# Mutating a nanobody against 2-hydroxy-3-oxopropionate reductase

The target was 2-hydroxy-3-oxopropionate reductase from Escherichia coli.

Target sequence: MKLGFIGLGIMGTPMAINLARADHQLHVTTIGPVADELLSLGAVSVETARQVTDASDIIFIMVPDTPQVEDVLFGENGCTKASLKGKTIVDMSSISPIETKRFARQVNETGRRLSRCASLRR

Starting nanobody, numbered sequentially along the chain: QVQLVESGGGLVQSGDSLRLSCTASGRGILPLGMGWYRQAPGKRRELVADINLVFGIKYADSVKGRFTISRDNTKDTVYLQMNSLKPEDTAVYYCNALIVEDDEDYWGKGTQVTVSS

The predicted pose of the binder on its target:
Amino acid sequence: MKLGFIGLGIMGTPMAINLARADHQLHVTTIGPVADELLSLGAVSVETARQVTDASDIIFIMVPDTPQVEDVLFGENGCTKASLKGKTIVDMSSISPIETKRFARQVNETGRRLSRCASLRR
Amino acid sequence: QVQLVESGGGLVQSGDSLRLSCTASGRGILPLGMGWYRQAPGKRRELVADINLVFGIKYADSVKGRFTISRDNTKDTVYLQMNSLKPEDTAVYYCNALIVEDDEDYWGKGTQVTVSS
Repeated sequence: MKLGFIGLGIMGTPMAINLARADHQLHVTTIGPVADELLSLGAVSVETARQVTDASDIIFIMVPDTPQVEDVLFGENGCTKASLKGKTIVDMSSISPIETKRFARQVNETGRRLSRCASLRR
Repeated sequence: QVQLVESGGGLVQSGDSLRLSCTASGRGILPLGMGWYRQAPGKRRELVADINLVFGIKYADSVKGRFTISRDNTKDTVYLQMNSLKPEDTAVYYCNALIVEDDEDYWGKGTQVTVSS
């Protein structure tokens, strides 16, 4: 299973490290530098959300707010600019359920999935 | 579909230990979270312990220091080591898995744990 992680801020970096420690091949992108620990665990840094998406089966998103989630998904180099067939996008950002459902409908029109990880939010 | 197979329940005395295991099976799945819930007679099902590949480990306050959750990702198997068991731990213990592709929780059939005084 190839994994992608978009957004390596204060919350995203430890989450990505957890995935890398679980022996998952990880492609990552963020604004700014990628933590050395993550790279030493074998994570591959790429420049764009599209590149993360192209390299991955499941893509995690952890960014601050709705505008950033929208840009990650639909922006110039966003996830939807990649081939999305058979891939799952998991939005872990703290945005409203209404916005998550709206984005999921837009992504799903191309045969893709956008979901939230709910196990720790219940 | 995804199936969860639990084992390790039984009848023990207060102060004893038990080890529960649960294996998730299915094609093309990522069990992002795996864990244990329990339900005693007349009570609501409650979280005991959860291990999530992204968010890490969580325990109920009532079991911290006595129970340890662990996971073998090569087998998609979660374990619950239950030490210093008390009669209050008597319940049906259910395995739970969150499968990221489905964004759904899956549940095992449960295994009975009974702790006599």

All structures and binding effects described here were predicted by computation, and none was measured.

## Step 1: K58S and D105N

The binder's Lys58, in CDR2, had no lasting contact with the target, while Asp105 in CDR3 formed a salt bridge with target Arg122. With serine and asparagine in their places, predicted affinity was essentially unchanged, and the starting design remained the parent sequence.

Ser58 found no partner, and Asn105 only grazed target Arg121. The lost salt bridge therefore seemed to have contributed little in this design.

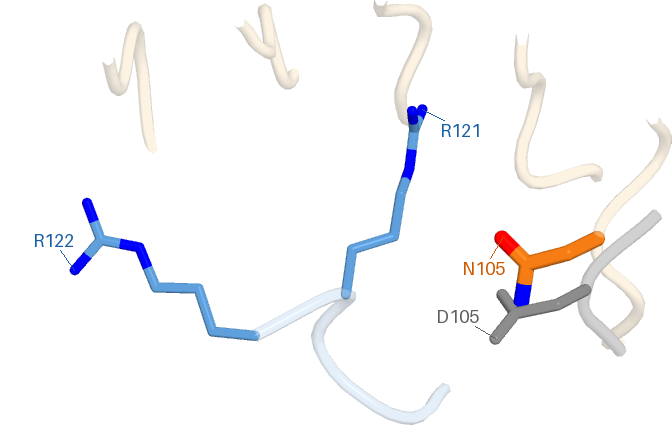
D105N is shown with the old side chain in gray, the new one in orange, and target Arg121 and Arg122 in blue. Dashes in these pictures mark polar contacts in a single prediction; the text counts only contacts that most of the models share.

## Step 2: V54L and V100F

Two binder valines were enlarged. Val54 in CDR2 lay against target Met15, Leu19 and Met92 and made a backbone hydrogen bond to Asn18. Val100 in CDR3 rested on target Ile58 and Val90. The pair scored below the parent sequence and was dropped.

No reliable bound arrangement emerged. Either larger side chain might have crowded its site, but their effects could not be separated.

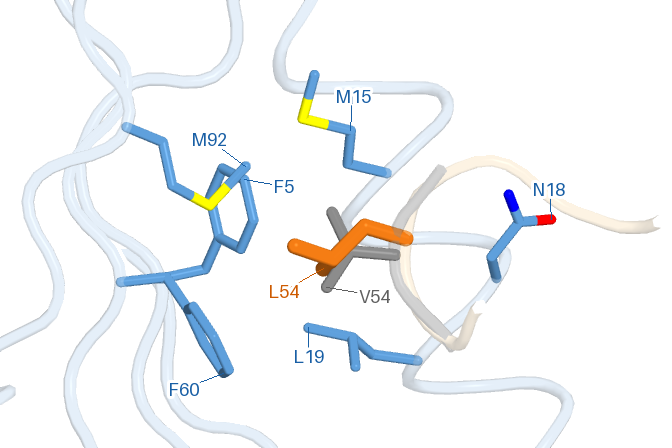
V54L is shown among target Phe5, Met15, Asn18, Leu19, Phe60 and Met92.

## Step 3: L32S and G56L

Leu32 in the binder's CDR1 sat against target Phe60, and Gly56 in CDR2 brushed target Asn18. Mutating them to serine and leucine brought a large predicted loss, so the parent sequence stayed.

The variant could not be placed on the target with confidence. Small, polar serine would probably cover the Phe60 ring poorly, and replacing a flexible glycine could also have strained CDR2.

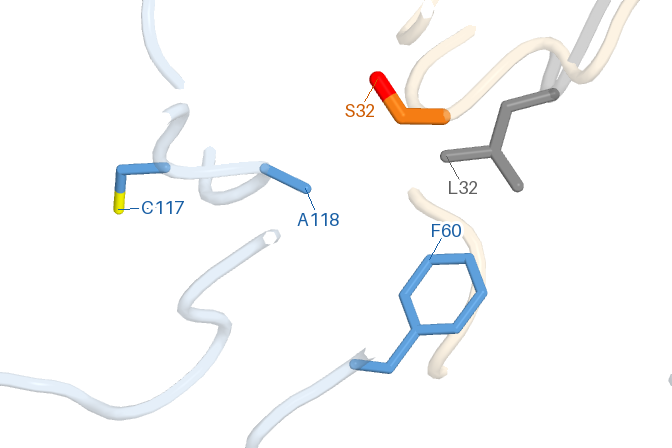
L32S appears beside target Phe60, Cys117 and Ala118.

## Step 4: L53H and D102I

Histidine replaced CDR2 Leu53, which lightly touched target Asn18, Leu19, Ala22 and His24. Isoleucine replaced CDR3 Asp102, which just reached target Arg113. The modelled interaction got weaker, and neither mutation was kept.

The new contacts were too uncertain to explain the result. Removing a negative charge near Arg113 was one possible cost, and a poor fit for the histidine ring was another.

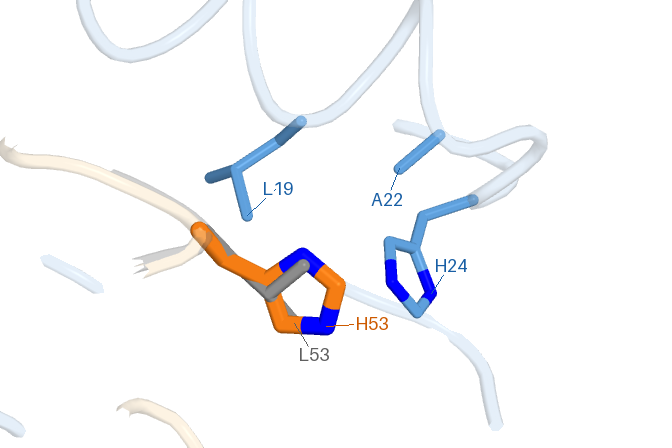
L53H is drawn with target Leu19, Ala22 and His24.

## Step 5: L30F and E101Q

CDR1 Leu30, which leaned on target Ile58, became phenylalanine. CDR3 Glu101, which made a backbone hydrogen bond to target Arg113, became glutamine. Predicted affinity was higher, and this variant became the parent sequence.

Phe30 kept the contact with Ile58 and also reached target Met1, Leu3 and His24, while Gln101 preserved the backbone bond. The broader ring plausibly filled a largely hydrophobic patch more completely, although removing the glutamate's charge may also have helped.

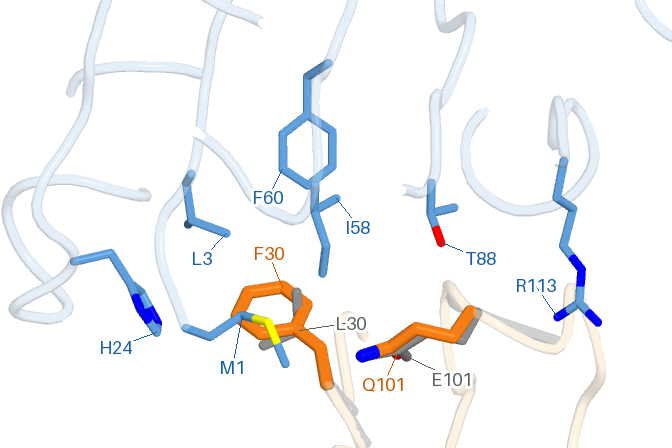
L30F and E101Q are shown with target residues including Met1, Leu3, His24, Ile58 and Arg113.

## Step 6: D102E and D103M

Both mutations fell in CDR3. In the new parent sequence, Asp102 formed a salt bridge with target Arg113, and Asp103 skimmed the target from Ser115 to Ala118. The variant scored about level with the parent sequence and was set aside.

Met103 settled against target Ser115 and Cys117, but the longer Glu102 kept only a faint contact with Arg113. New packing may have offset the lost salt bridge, or neither may have mattered much.

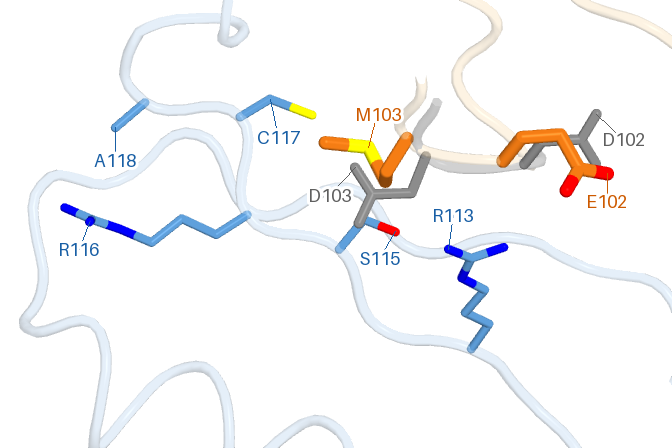
D102E and D103M appear with target Arg113, Ser115, Arg116, Cys117 and Ala118.

## Step 7: F30H and L32F

In CDR1, Phe30 covered target Met1, Leu3, His24 and Ile58, and Leu32 met target Phe60. With histidine at 30 and phenylalanine at 32, predicted affinity was far lower, and the parent sequence was retained.

His30 held on to Met1 alone. Phe32 spread across target Leu3, Ile58 and Phe60, and binder Phe55 and Gln101 gained contacts with target Leu120 and Ile58, respectively. These additions did not rescue the design. The more polar histidine probably suited the patch poorly, though the bulk of Phe32 could also have displaced it.

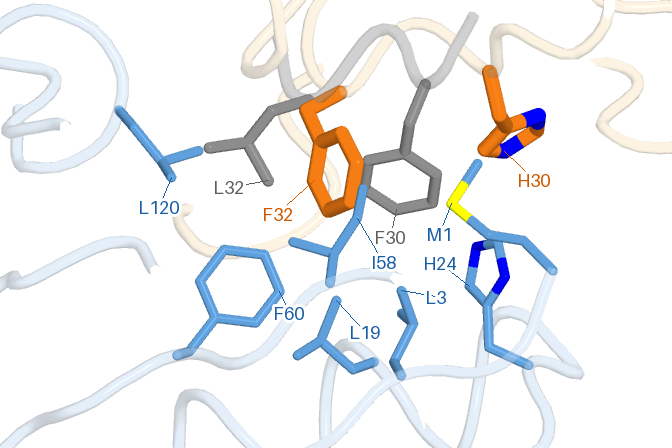
F30H and L32F are drawn with target residues including Met1, Leu3, His24, Ile58 and Phe60.

## Step 8: F30R and N52G

Arginine replaced binder Phe30 at the patch around target Leu3 and Ile58, and glycine replaced CDR2 Asn52, which had no consistent target partner. The variant scored far below the parent sequence and was discarded.

Its position on the target was unresolved. Burying a charge among hydrophobic side chains is usually costly, which offered a likely reason, but glycine might also have loosened CDR2.

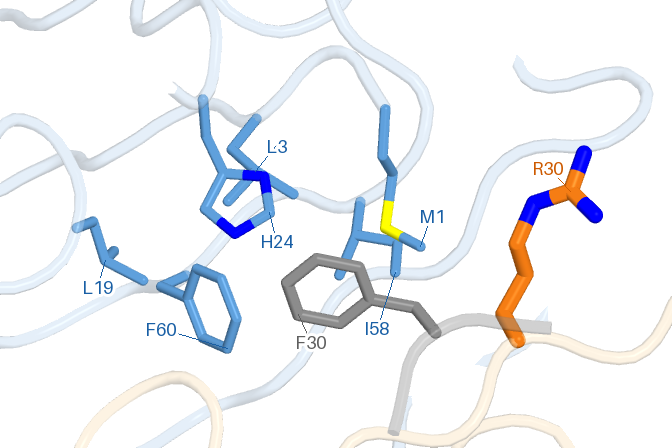
F30R is shown with target Met1, Leu3, Leu19, His24, Ile58 and Phe60.

## Step 9: V54A and D105N

This step shortened binder Val54, which contacted target Met15, Leu19 and Met92. It also neutralized binder Asp105, which had no stable target contact in this parent sequence. There was no clear predicted gain or loss, and the mutations were not carried forward.

Ala54 kept Met15 and the backbone hydrogen bond to target Asn18 but gave up Leu19 and Met92. Binder Phe55 picked up target Leu120, which may have compensated.

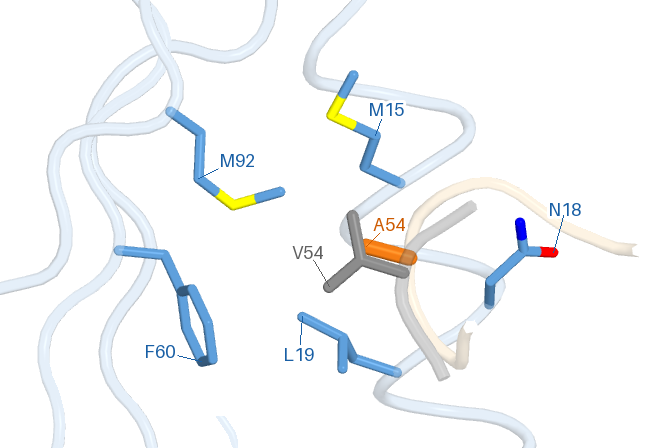
V54A appears among target Met15, Asn18, Leu19, Phe60 and Met92.

## Step 10: G33I and V54L

CDR1 Gly33, which made no persistent target contact, became isoleucine. Binder Val54, still seated on target Met15, Leu19 and Met92, became leucine. The modelled interaction got stronger, and both mutations entered the parent sequence.

Leu54 kept the valine's contacts, including the backbone bond to target Asn18, and extended to target Phe60. Its extra reach probably filled the hydrophobic site better. Ile33 had no regular partner, though it could have helped by shaping CDR1. In hindsight, the predicted loss in step 2 more likely came from V100F, or from that particular combination, than from V54L alone.

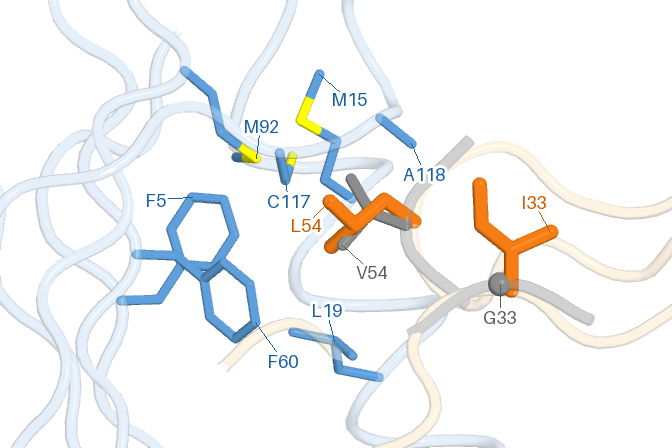
G33I and V54L are shown with target residues including Met15, Leu19, Phe60, Met92 and Cys117.

## Step 11: I29L and L53E

Ile29 in CDR1 grazed target Met1, and Leu53 in CDR2 lay loosely beside target Met15, Asn18, Leu19, Ala22 and His24. Changing them to leucine and glutamate left predicted affinity about the same, so the parent sequence stood.

Leu29 touched Met1 just as lightly, while Glu53 formed a hydrogen bond to target His24. That bond may only have repaid the cost of drawing a charged group partly out of water.

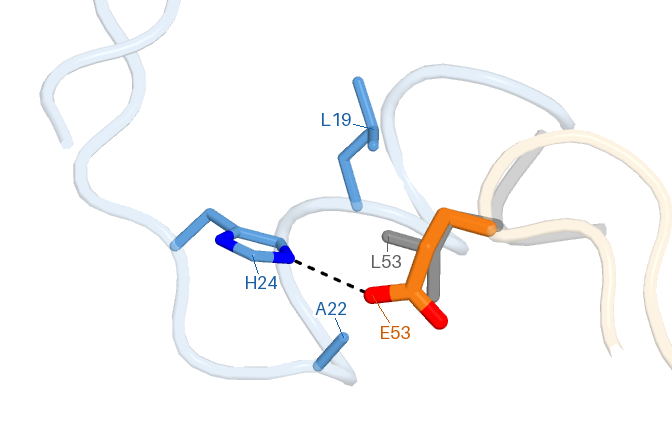
L53E is drawn beside target Leu19, Ala22 and His24.

## Step 12: F30G and L98F

Binder Phe30, which spanned target Met1, Leu3, His24 and Ile58, became glycine. CDR3 Leu98, in marginal contact with target Cys117, became phenylalanine. A large predicted loss followed, and the pair was dropped.

Gly30 retained only a trace of contact with Met1. Phe98 reached target Leu120 and binder Gln101 gained target Ile58, but these apparently could not make up for the missing ring at position 30.

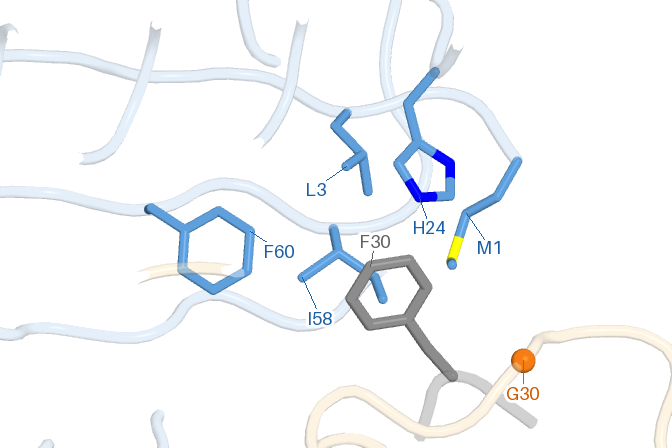
F30G appears with target Met1, Leu3, His24, Ile58 and Phe60.

## Step 13: L53E and F55L

Both mutations lay in CDR2, where Leu53 skirted target His24 and the neighboring helix, and Phe55 pressed against target Met15 and Arg122. The variant scored above the parent sequence and replaced it.

Glu53 again hydrogen-bonded to His24. Leu55 lay against target Met15 and Leu120, while binder Phe30 lost its contact with target Met1. Because L53E had made little difference alongside I29L, a better fit of leucine against two aliphatic partners was a plausible reason. However, F55L was never tested alone.

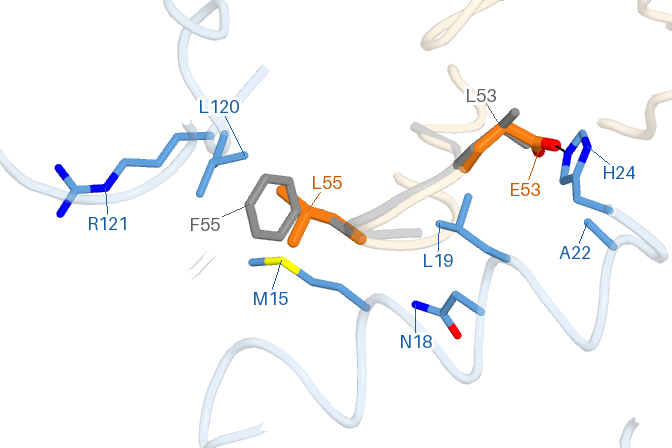
L53E and F55L are shown with target residues including Met15, Asn18, His24 and Leu120.

## Step 14: L55W and L98M

Tryptophan replaced binder Leu55, which contacted target Met15 and Leu120. Methionine replaced binder Leu98, which by now just brushed target Arg122. Predicted affinity was lower, and the parent sequence was kept.

Trp55 rested on Leu120 and Arg122 but left Met15, and Met98 had no lasting partner. Arg122 also lost its packing with binder Ile33, its hydrogen bond with Asn96 and its salt bridge with Asp105. The bulky indole may have disturbed this network, although a role for Met98 could not be excluded.

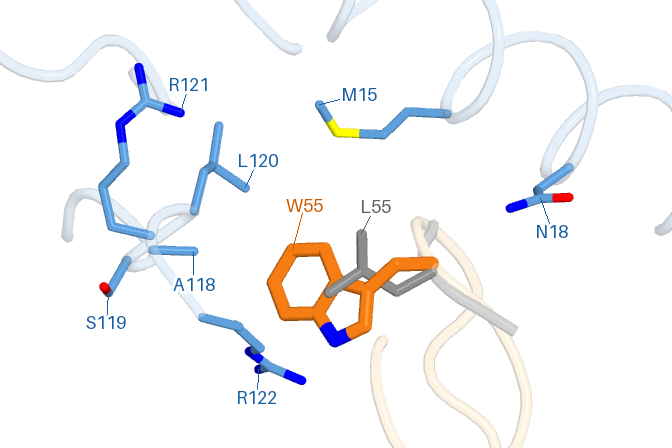
L55W is drawn with target residues including Met15, Leu120, Arg121 and Arg122.

## Step 15: N96D and V100R

In CDR3, Asn96 hydrogen-bonded to target Arg122, and Val100 sat on target Ile58 and Val90. With aspartate and arginine in their places, the modelled interaction got much weaker, and neither was retained.

No dependable complex was obtained. A long, charged arginine probably suited the valine's hydrophobic site poorly. A shortage of room there would also fit the phenylalanine result in step 2, but both variants carried a second mutation.

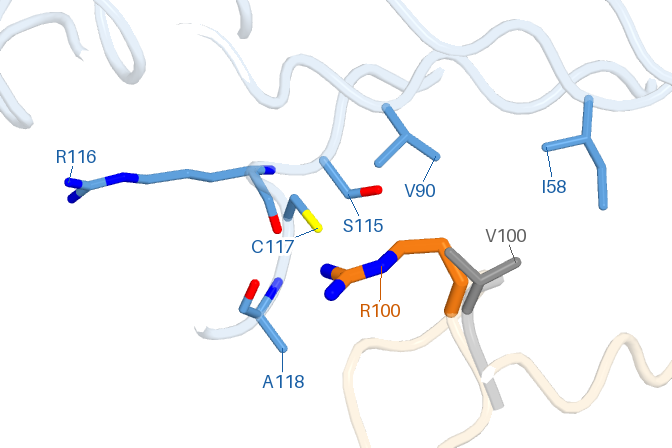
V100R is overlaid on the parent sequence's pose, near target residues including Ile58, Val90 and Ser115.

## Step 16: G28R and E53A

CDR1 Gly28, at the edge of target Met1, became arginine. CDR2 Glu53, hydrogen-bonded to target His24, became alanine. This variant scored far below the parent sequence, which stayed in place.

Its binding geometry was uncertain. Alanine could not make the glutamate's hydrogen bond, but earlier parent sequences had managed without it using leucine. Lost bulk at position 53, or arginine's effect on CDR1, may therefore have mattered as well.

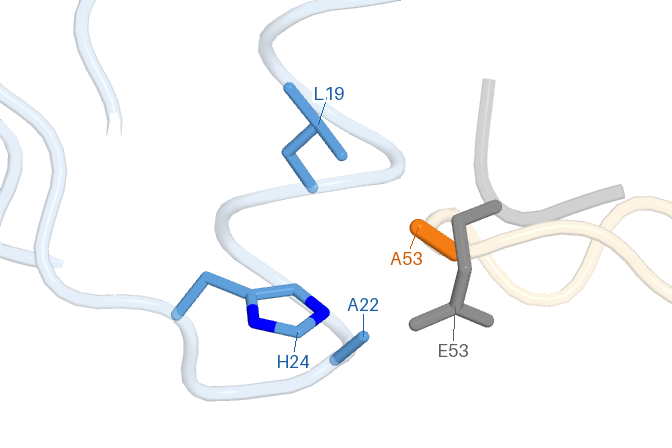
E53A is overlaid on the parent sequence's pose, beside target Leu19, Ala22 and His24.

## The design with L30F, G33I, L53E, V54L, F55L and E101Q

The best design overall came from step 13 and included the mutations kept in steps 5 and 10. Its predicted affinity was far higher than that of the starting nanobody, and its interface was modelled with confidence.

Final sequence: QVQLVESGGGLVQSGDSLRLSCTASGRGIFPLIMGWYRQAPGKRRELVADINELLGIKYADSVKGRFTISRDNTKDTVYLQMNSLKPEDTAVYYCNALIVQDDEDYWGKGTQVTVSS

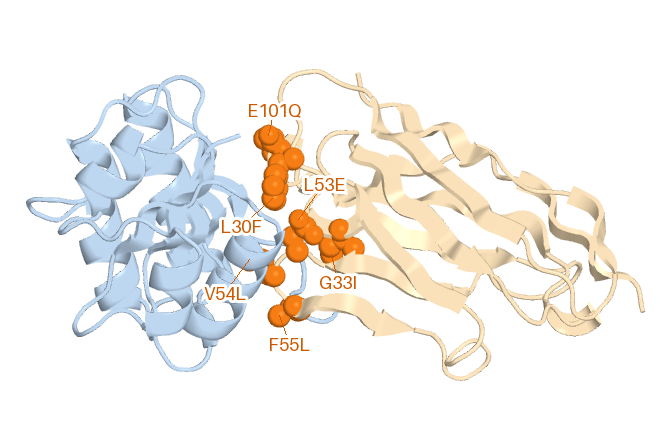
The whole final complex is shown with the target in pale blue, the binder in pale orange, and the side chains that differ from the start as orange spheres.

## What this target wanted from a binder

The predictions favored hydrophobic side chains sized to their sites. In CDR1, that meant phenylalanine at 30 against target Leu3, His24 and Ile58, and leucine at 32 against Phe60. In CDR2, it meant leucine at 54 against target Met15, Leu19, Phe60 and Met92, and leucine at 55 against Met15 and Leu120. In CDR3, a compact valine at 100 suited target Ile58 and Val90.

Polar contacts complemented this packing. Binder Glu53 bonded to target His24, the backbone bond at 54 reached target Asn18, and binder Gln101 and Asp102 held target Arg113. Target Arg122 lay against binder Ile33 and bonded with Asn96 and Asp105, while binder Lys58 reached the backbone of target Arg121 and Arg122. Several polar contacts came or went with little predicted effect, so individually they seemed less decisive.

The predictions disfavored variants with a polar, charged or absent side chain at binder position 30, serine or phenylalanine at 32, histidine or alanine at 53, tryptophan at 55, or a large residue at 100. Because mutations came in pairs, each warning remained an inference. The best supported was to keep Phe30, since every replacement of it accompanied a large predicted loss, even when new contacts formed elsewhere.